# Mutating a nanobody against a DUF2769 protein

The target is a DUF2769 domain-containing protein from Myxococcales.

Target sequence: MAKVEFTLENIKRCQCGSCPVYLSSACAKGKNASIDWSSGKLPPAKVIEGIYCAEAVGKSRCDDLDSTLSCNCPTCPVWEECGLNETHYCIRGAAK

Starting nanobody, numbered sequentially along the chain: EVQLVESGGGLVQAGGSLRLSCVASGIIISDRAIAWYRQPPGNERDWVATIKGSKLFYADSVKGRFTVSRDNAKNTLYLQMNSLEPEDTATYYCWDVRNMIWGQGTLVTVSS

Folding the sequences together gives this model.
Amino acid sequence: MAKVEFTLENIKRCQCGSCPVYLSSACAKGKNASIDWSSGKLPPAKVIEGIYCAEAVGKSRCDDLDSTLSCNCPTCPVWEECGLNETHYCIRGAAK
Amino acid sequence: EVQLVESGGGLVQAGGSLRLSCVASGIIISDRAIAWYRQPPGNERDWVATIKGSKLFYADSVKGRFTVSRDNAKNTLYLQMNSLEPEDTATYYCWDVRNMIWGQGTLVTVSS
Repeated sequence: MAKVEFTLENIKRCQCGSCPVYLSSACAKGKNASIDWSSGKLPPAKVIEGIYCAEAVGKSRCDDLDSTLSCNCPTCPVWEECGLNETHYCIRGAAK
Repeated sequence: EVQLVESGGGLVQAGGSLRLSCVASGIIISDRAIAWYRQPPGNERDWVATIKGSKLFYADSVKGRFTVSRDNAKNTLYLQMNSLEPEDTATYYCWDVRNMIWGQGTLVTVSS
């Protein structure tokens, strides 16, 4: 199983930002809304909500993610390329 | 160069069954995650199911009614749809997850 790298390219391709689980969380949306993307720099892993399968990010600290909702991982190119087979990394933690 | 061509759509009565096909060229489907999506009239595309290796993933709305399979010799993905409901009316698309490429779609209409 390939490790998921925490890079701007992978963040851009990540499907978590449109995922029903993510969208159910005011906490996660609020955290991402405060990120300054205009700099073009990689935000600190601890402030980003998304790409949870990356070891640098891991599971969300937000407690209002609705884990019963469908996960976008089965539609994610990052997930596919890295050989991942699990879903809901936002509540389970990073891929191992 | 990668192409996905869906077929098998049509008109079917509620409670009926239909099997869709997605023929791939330019990729080997056994090496990829390939998804089915659907777009109801006037709505956004919704994820339906994904196959990756031996793993199958389904949206809750279709679990138990829809089955994905593939025929590697024909490089073809199938979607078997049973117990169809009018809410399943949509254009159905294949999606190559890695390349983010859509097929052209096949229309399924489920009449009440």

All structures and binding effects here come from computation rather than experiment.

## R32I and K52V

What do R32I in CDR1 and K52V in CDR2 do to the starting nanobody?

The candidate is predicted to bind far worse, with no reliable placement, so the starting design remains the baseline. Binder Arg32 only grazes target Glu80, but Lys52 lies against target Trp79 and hydrogen-bonds to the backbone of Trp79, Glu80 and Leu84. Valine's side chain cannot donate such bonds, making K52V the likelier cause.

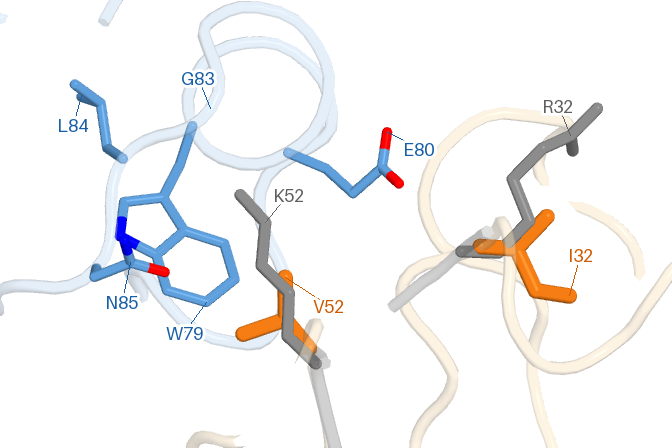
K52V and R32I laid onto the earlier pose near target Trp79, Glu80 and Leu84, with old side chains gray, new ones orange and target residues blue. Each close-up shows one of several predicted models, with close polar atoms joined by dashes; some don't hold up in repeat predictions, and the text doesn't count them.

## D31S and W95T

How does the nanobody fare with D31S in CDR1 and W95T in CDR3?

It is predicted to bind better and becomes the baseline. Binder Ser31, like the aspartate, just skims target Glu80, while Thr95 gives up tryptophan's faint contact with target Thr75. Removing negative charge near Glu80 may help, but binder Asp96 now approaches that glutamate, and the contacts offer no clear explanation.

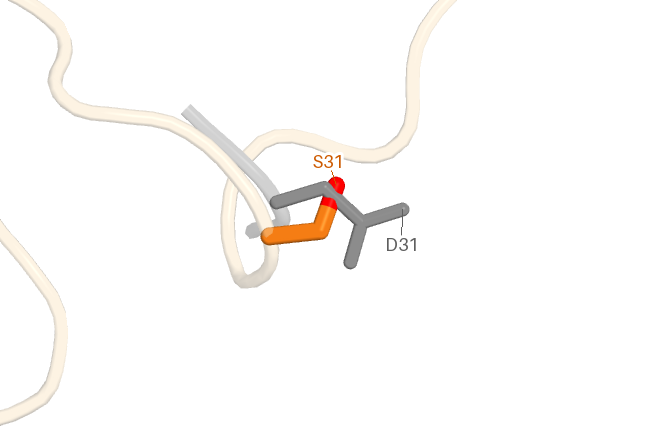
D31S, with no target residue close enough to draw.

## K52R and F57K

What follows from K52R and F57K, both in CDR2?

By the model, binding is far less likely, and neither mutation is kept. No dependable complex emerges. Arginine can donate hydrogen bonds much as binder Lys52 does, so suspicion falls on losing Phe57, whose ring rests against target Pro74, Trp79, Asn85 and Thr87. A charged lysine probably suits that partly nonpolar patch poorly.

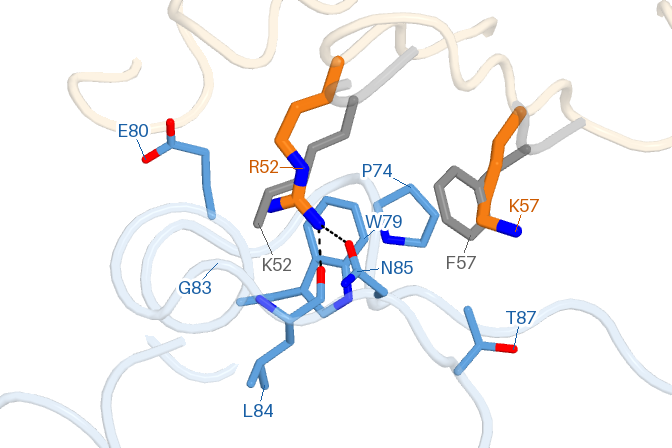
K52R and F57K near target Pro74, Trp79, Glu80 and Asn85.

## K52R and A59P

What if K52R is paired with A59P, also in CDR2?

This candidate is predicted to bind better, and both mutations enter the baseline. Binder Arg52 keeps lysine's backbone bonds, reaches target Asn85 and adds a salt bridge to Glu80. Binder Pro59 brushes target Ser70, where alanine made no lasting contact, and binder Lys55 and Asp60 gain hydrogen bonds to target Asn85 and Ser70, respectively. Arginine's broad charged tip and proline's stiffness could both contribute.

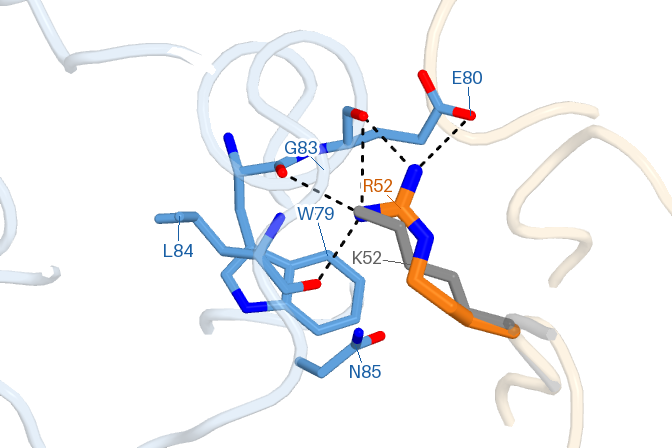
K52R near target Trp79, Glu80, Leu84 and Asn85.

## A33L and V97A

What comes of A33L in CDR1 with V97A in CDR3?

Predicted binding is far worse, without a credible docking position, and the baseline stands. Binder Ala33 sits against target Glu80 and bonds to it through its own backbone, while binder Val97 nestles against target Thr75, Cys76 and Glu80. Leucine may crowd the first site, and alanine may underfill the second.

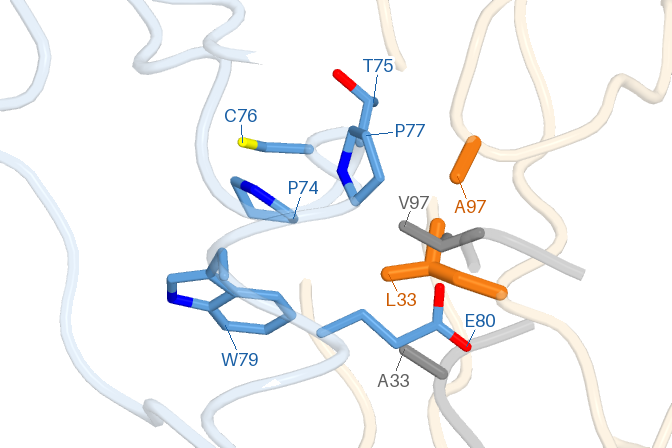
V97A and A33L near target Thr75, Cys76 and Glu80.

## F57M and M100H

How do F57M in CDR2 and M100H in CDR3 compare with the baseline?

The model makes this candidate far less likely to bind, so it is dropped. Binder Met57 retains target Trp79 but loses phenylalanine's contacts with Pro74 and Thr87. Binder His100 meets target Gln15 and Pro77 instead of Thr75, and binder Arg52 loses its salt bridge. Together with F57K, this suggests that position 57 needs a broad ring.

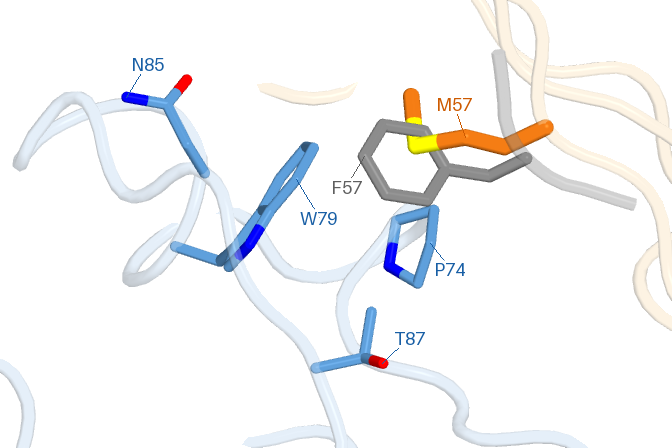
F57M near target Pro74, Trp79 and Thr87.

## K55F and Y58Q

What is the effect of K55F and Y58Q in CDR2?

The pair is predicted to bind worse and is not retained. Binder Phe55 still touches target Asn85, but lacks lysine's hydrogen bond to that backbone and its salt bridge to Glu86. Binder Gln58 loses tyrosine's light touch on target Ser70, and binder Asp60 stops bonding there. This polar edge seems to prefer a charged donor at 55.

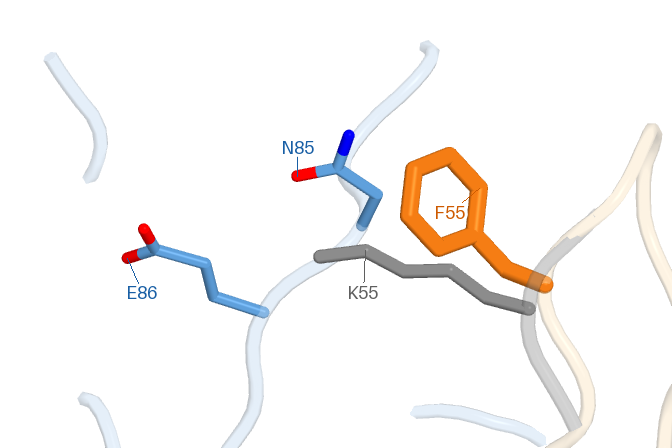
K55F near target Asn85 and Glu86.

## Y58F and M100Y

What happens with Y58F in CDR2 and M100Y in CDR3?

Predicted binding is about the same, and the baseline is unchanged. Binder Phe58 forms a backbone hydrogen bond to target Ser70, which tyrosine only skims. Where methionine leans on target Thr75, binder Tyr100 bonds to its backbone and touches Pro77. Extra hydrogen bonds need not bring a net gain, perhaps because they replace bonds to water.

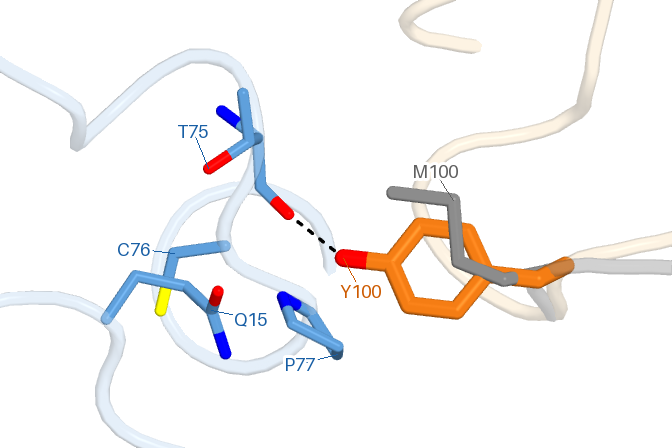
M100Y near target Thr75 and Pro77.

## R32L and T50R

Where do R32L in CDR1 and T50R in CDR2 leave the design?

It is less likely to bind, by the model, and both are set aside. Binder Leu32 loses arginine's slight contact with target Glu80. Binder Arg50 preserves threonine's contact and backbone bond with target Pro74, adding a salt bridge to Glu80. However, binder Ala33 and Arg52 lose their hydrogen bonds to Glu80, and Arg52 its bond to target Trp79, suggesting that the longer side chain disturbs its neighbours.

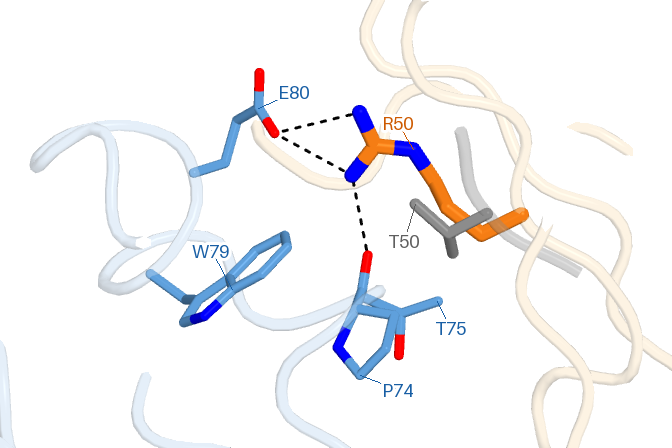
T50R near target Pro74, Trp79 and Glu80.

## R32H and T95W

What results from R32H in CDR1 with T95W, which restores tryptophan in CDR3?

The candidate is predicted to bind better and takes over as the baseline. Binder His32, like arginine, only grazes target Glu80. Unlike threonine, binder Trp95 lies against target Thr75 and bonds to its backbone, and framework Tyr37 gains a bond to Thr75 too. Binder Arg52 trades its backbone bonds with target Trp79 and Glu80 for one to Asn85. Since removing tryptophan accompanied an earlier gain, its value may depend on its surroundings.

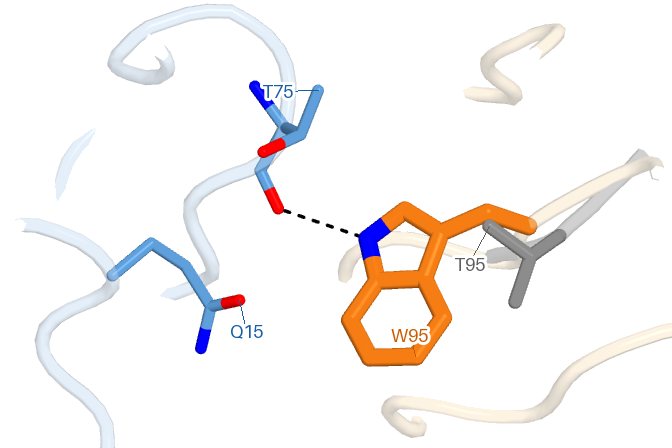
T95W near target Gln15 and Thr75, with the old binder laid onto the new pose.

## T50L and P59R

How do the CDR2 mutations T50L and P59R fare?

They are predicted to bind far worse, yielding no trustworthy complex, and are discarded. Leucine lacks the hydroxyl with which binder Thr50 bonds to the backbone of target Pro74. Binder Pro59 merely brushes target Ser70, though replacing it could also loosen the loop.

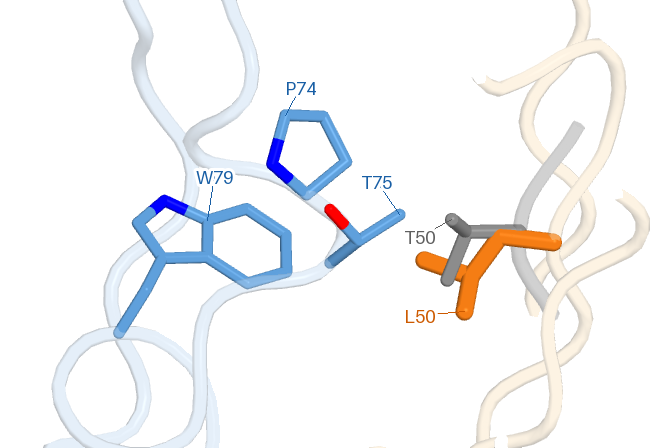
T50L near target Pro74, Thr75 and Trp79.

## R52A and K55T

What do R52A and K55T do in CDR2?

Binding becomes far less likely, by the model, and the baseline stays. The nanobody finds no convincing position. Binder Arg52 lies along target Trp79 and bonds to Asn85 and the Leu84 backbone, while binder Lys55 also bonds to Asn85. The replacements are probably too short to reach these partners.

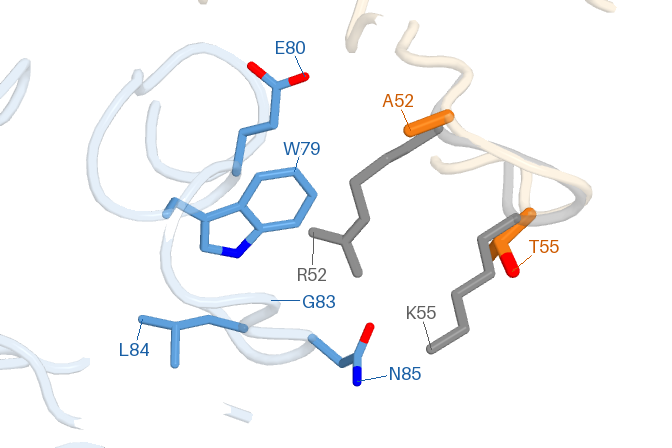
R52A and K55T laid onto the earlier pose near target Trp79, Leu84 and Asn85.

## T50D and R52L

What about T50D with R52L, again in CDR2?

This candidate is predicted to bind far worse, has no settled placement and goes no further. Binder Asp50 would offer negative charge to the backbone carbonyl of target Pro74, where threonine donates a hydrogen bond. Binder Leu52 might cover target Trp79 but cannot reproduce arginine's bonds to Leu84 and Asn85. Either loss could be responsible.

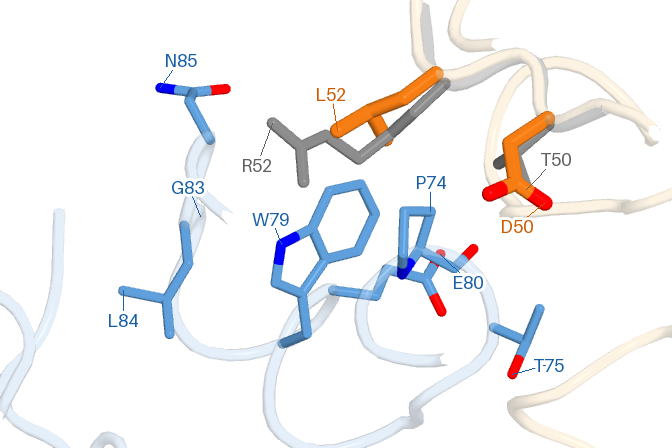
R52L and T50D laid onto the earlier pose near target Pro74, Trp79, Leu84 and Asn85.

## K55Q and V97I

How does the design respond to K55Q in CDR2 and V97I in CDR3?

It is predicted to bind worse, so the baseline holds. Binder Gln55 still bonds to target Asn85 but sits less closely than lysine. Binder Ile97 keeps valine's contacts with target Thr75, Cys76, Pro77 and Glu80, yet binder Ala33 and Arg98 lose their backbone bonds to Glu80. The extra carbon may nudge the partners apart.

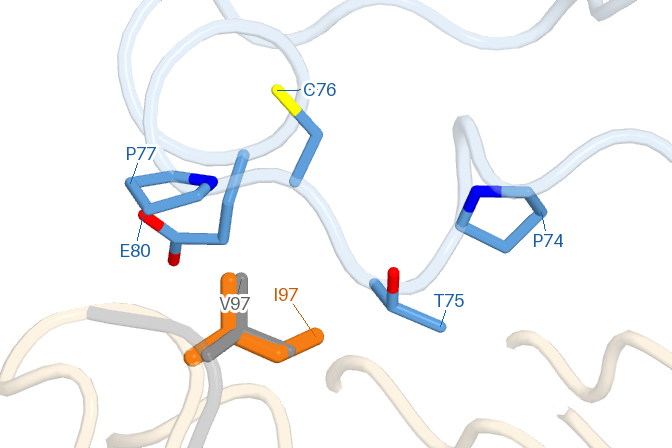
V97I near target Thr75, Cys76, Pro77 and Glu80.

## R52K and R98A

What follows from R52K in CDR2 with R98A in CDR3?

The model rates binding far less likely, and neither is adopted. Binder Lys52 keeps target Trp79 and Leu84 but loses Asn85. Binder Ala98 only skims the target, lacking arginine's salt bridge and backbone bond to Glu80. Earlier baselines accommodate Lys52, so losing Arg98 is probably the greater cost.

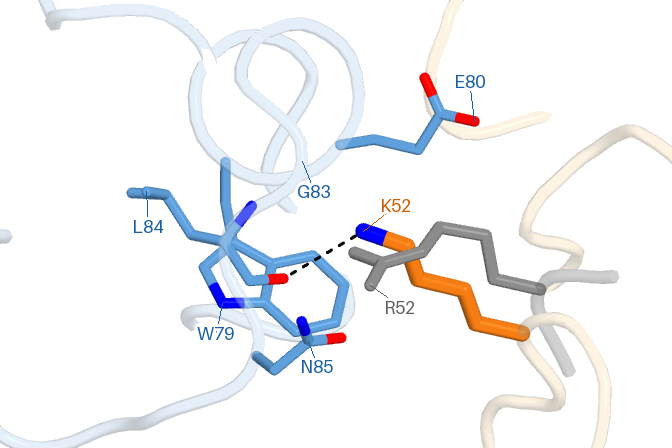
R52K near target Trp79, Leu84 and Asn85.

## K55Q and R98E

What if K55Q in CDR2 accompanies R98E in CDR3?

The result is predicted to bind far worse, with no reliable arrangement, and is left behind. Binder Glu98 would face target Glu80 with a like charge in place of arginine's salt bridge. K55Q alters the contact with target Asn85, but its milder outcome alongside V97I points toward the charge reversal.

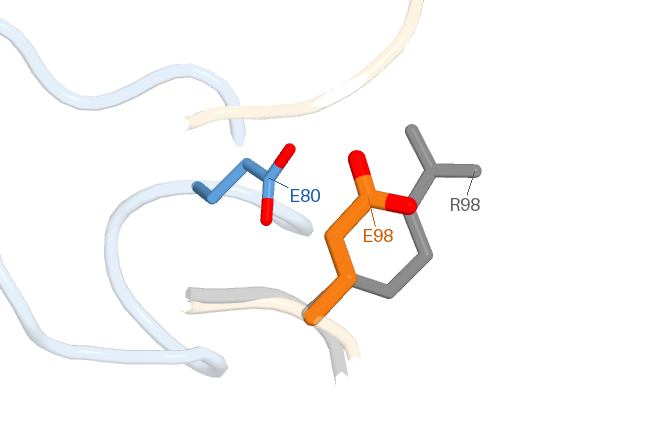
R98E laid onto the earlier pose near target Glu80.

## T50F and V97N

What comes of T50F in CDR2 and V97N in CDR3?

By the model, this candidate is far less likely to bind, and the baseline remains. Its position on the target is unresolved. Binder Phe50 adds bulk and removes threonine's bond to target Pro74. Binder Asn97 puts a polar amide where valine fits against target Thr75, Cys76, Pro77 and Glu80. Both plausibly spoil a close fit.

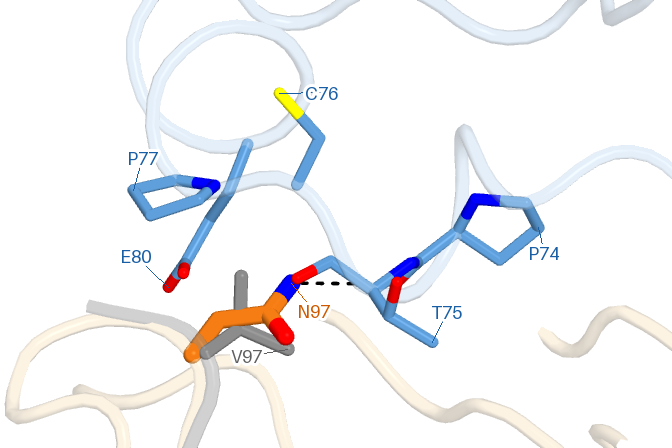
V97N near target Thr75, Cys76, Pro77 and Glu80.

## A35N and W95R

How do A35N in CDR1 and W95R in CDR3 perform?

Predicted binding is far worse, so neither carries forward. Binder Asn35 bonds to the backbone of target Pro74 and presses on Thr75, which alanine only grazes. Binder Arg95 keeps tryptophan's hydrogen bond to Thr75 but loses its close fit, while binder Tyr37 and Arg98 lose bonds to target Thr75 and Glu80, respectively. Added polarity may suit this enclosed spot poorly.

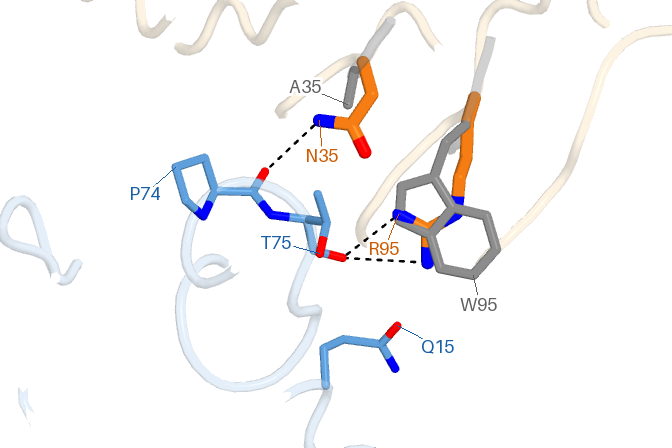
W95R and A35N near target Pro74 and Thr75.

## S31W and H32N

What is the effect of S31W and H32N in CDR1?

The candidate is predicted to bind far worse and does not replace the baseline. Both binder positions only skim target Glu80, before and after. Binder Val97 loses target Pro77 and binder Arg98 sits closer against Glu80, but these small shifts do not explain so large a drop.

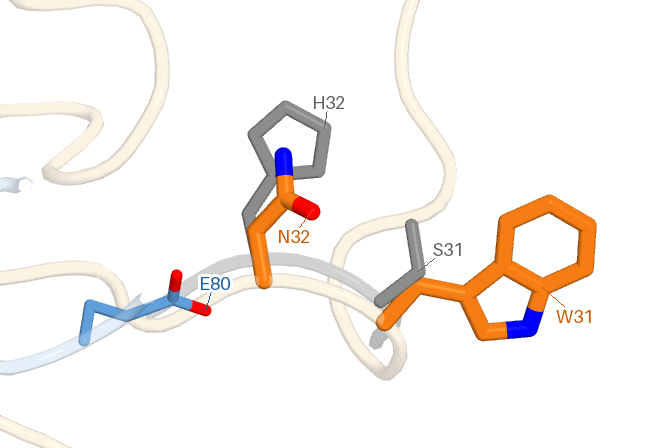
S31W and H32N near target Glu80.

## What this target wants from a binder

The best design carries D31S, R32H, K52R and A59P, with Trp95 restored. It is predicted to bind far better than the start, with a confidently modelled interface.

Its sequence is: EVQLVESGGGLVQAGGSLRLSCVASGIIISSHAIAWYRQPPGNERDWVATIRGSKLFYPDSVKGRFTVSRDNAKNTLYLQMNSLEPEDTATYYCWDVRNMIWGQGTLVTVSS

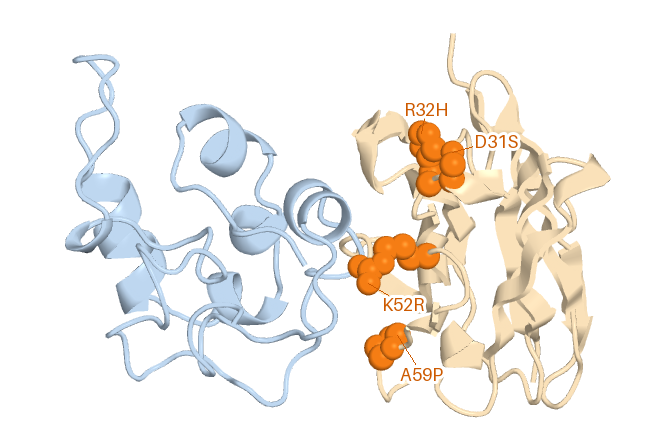
The final complex, with the target pale blue, the binder pale orange and side chains that differ from the start as orange spheres.

Around target Pro74 to Pro77, the predictions favor a close fit: a small hydrogen-bond donor at binder Thr50, a compact nonpolar Val97, and aromatic support from Tyr37, Trp47 and, in this background, Trp95. Binder Phe57 supplies a ring spanning target Pro74 and Trp79.

At target Glu80, they favor a small Ala33 and a positive Arg98 on the binder. Toward target Leu84 and Asn85, they favor long, positively charged donors at binder positions 52 and 55. Positions 58 and 100 appear to tolerate some aromatic substitutions.

The predictions disfavor short or nonpolar residues at 52, losing the ring at 57, resizing 50 or 97, and removing or reversing the charge at 98. Even lightly contacting CDR1 positions can matter. Because every candidate combines mutations, these individual preferences remain inferences.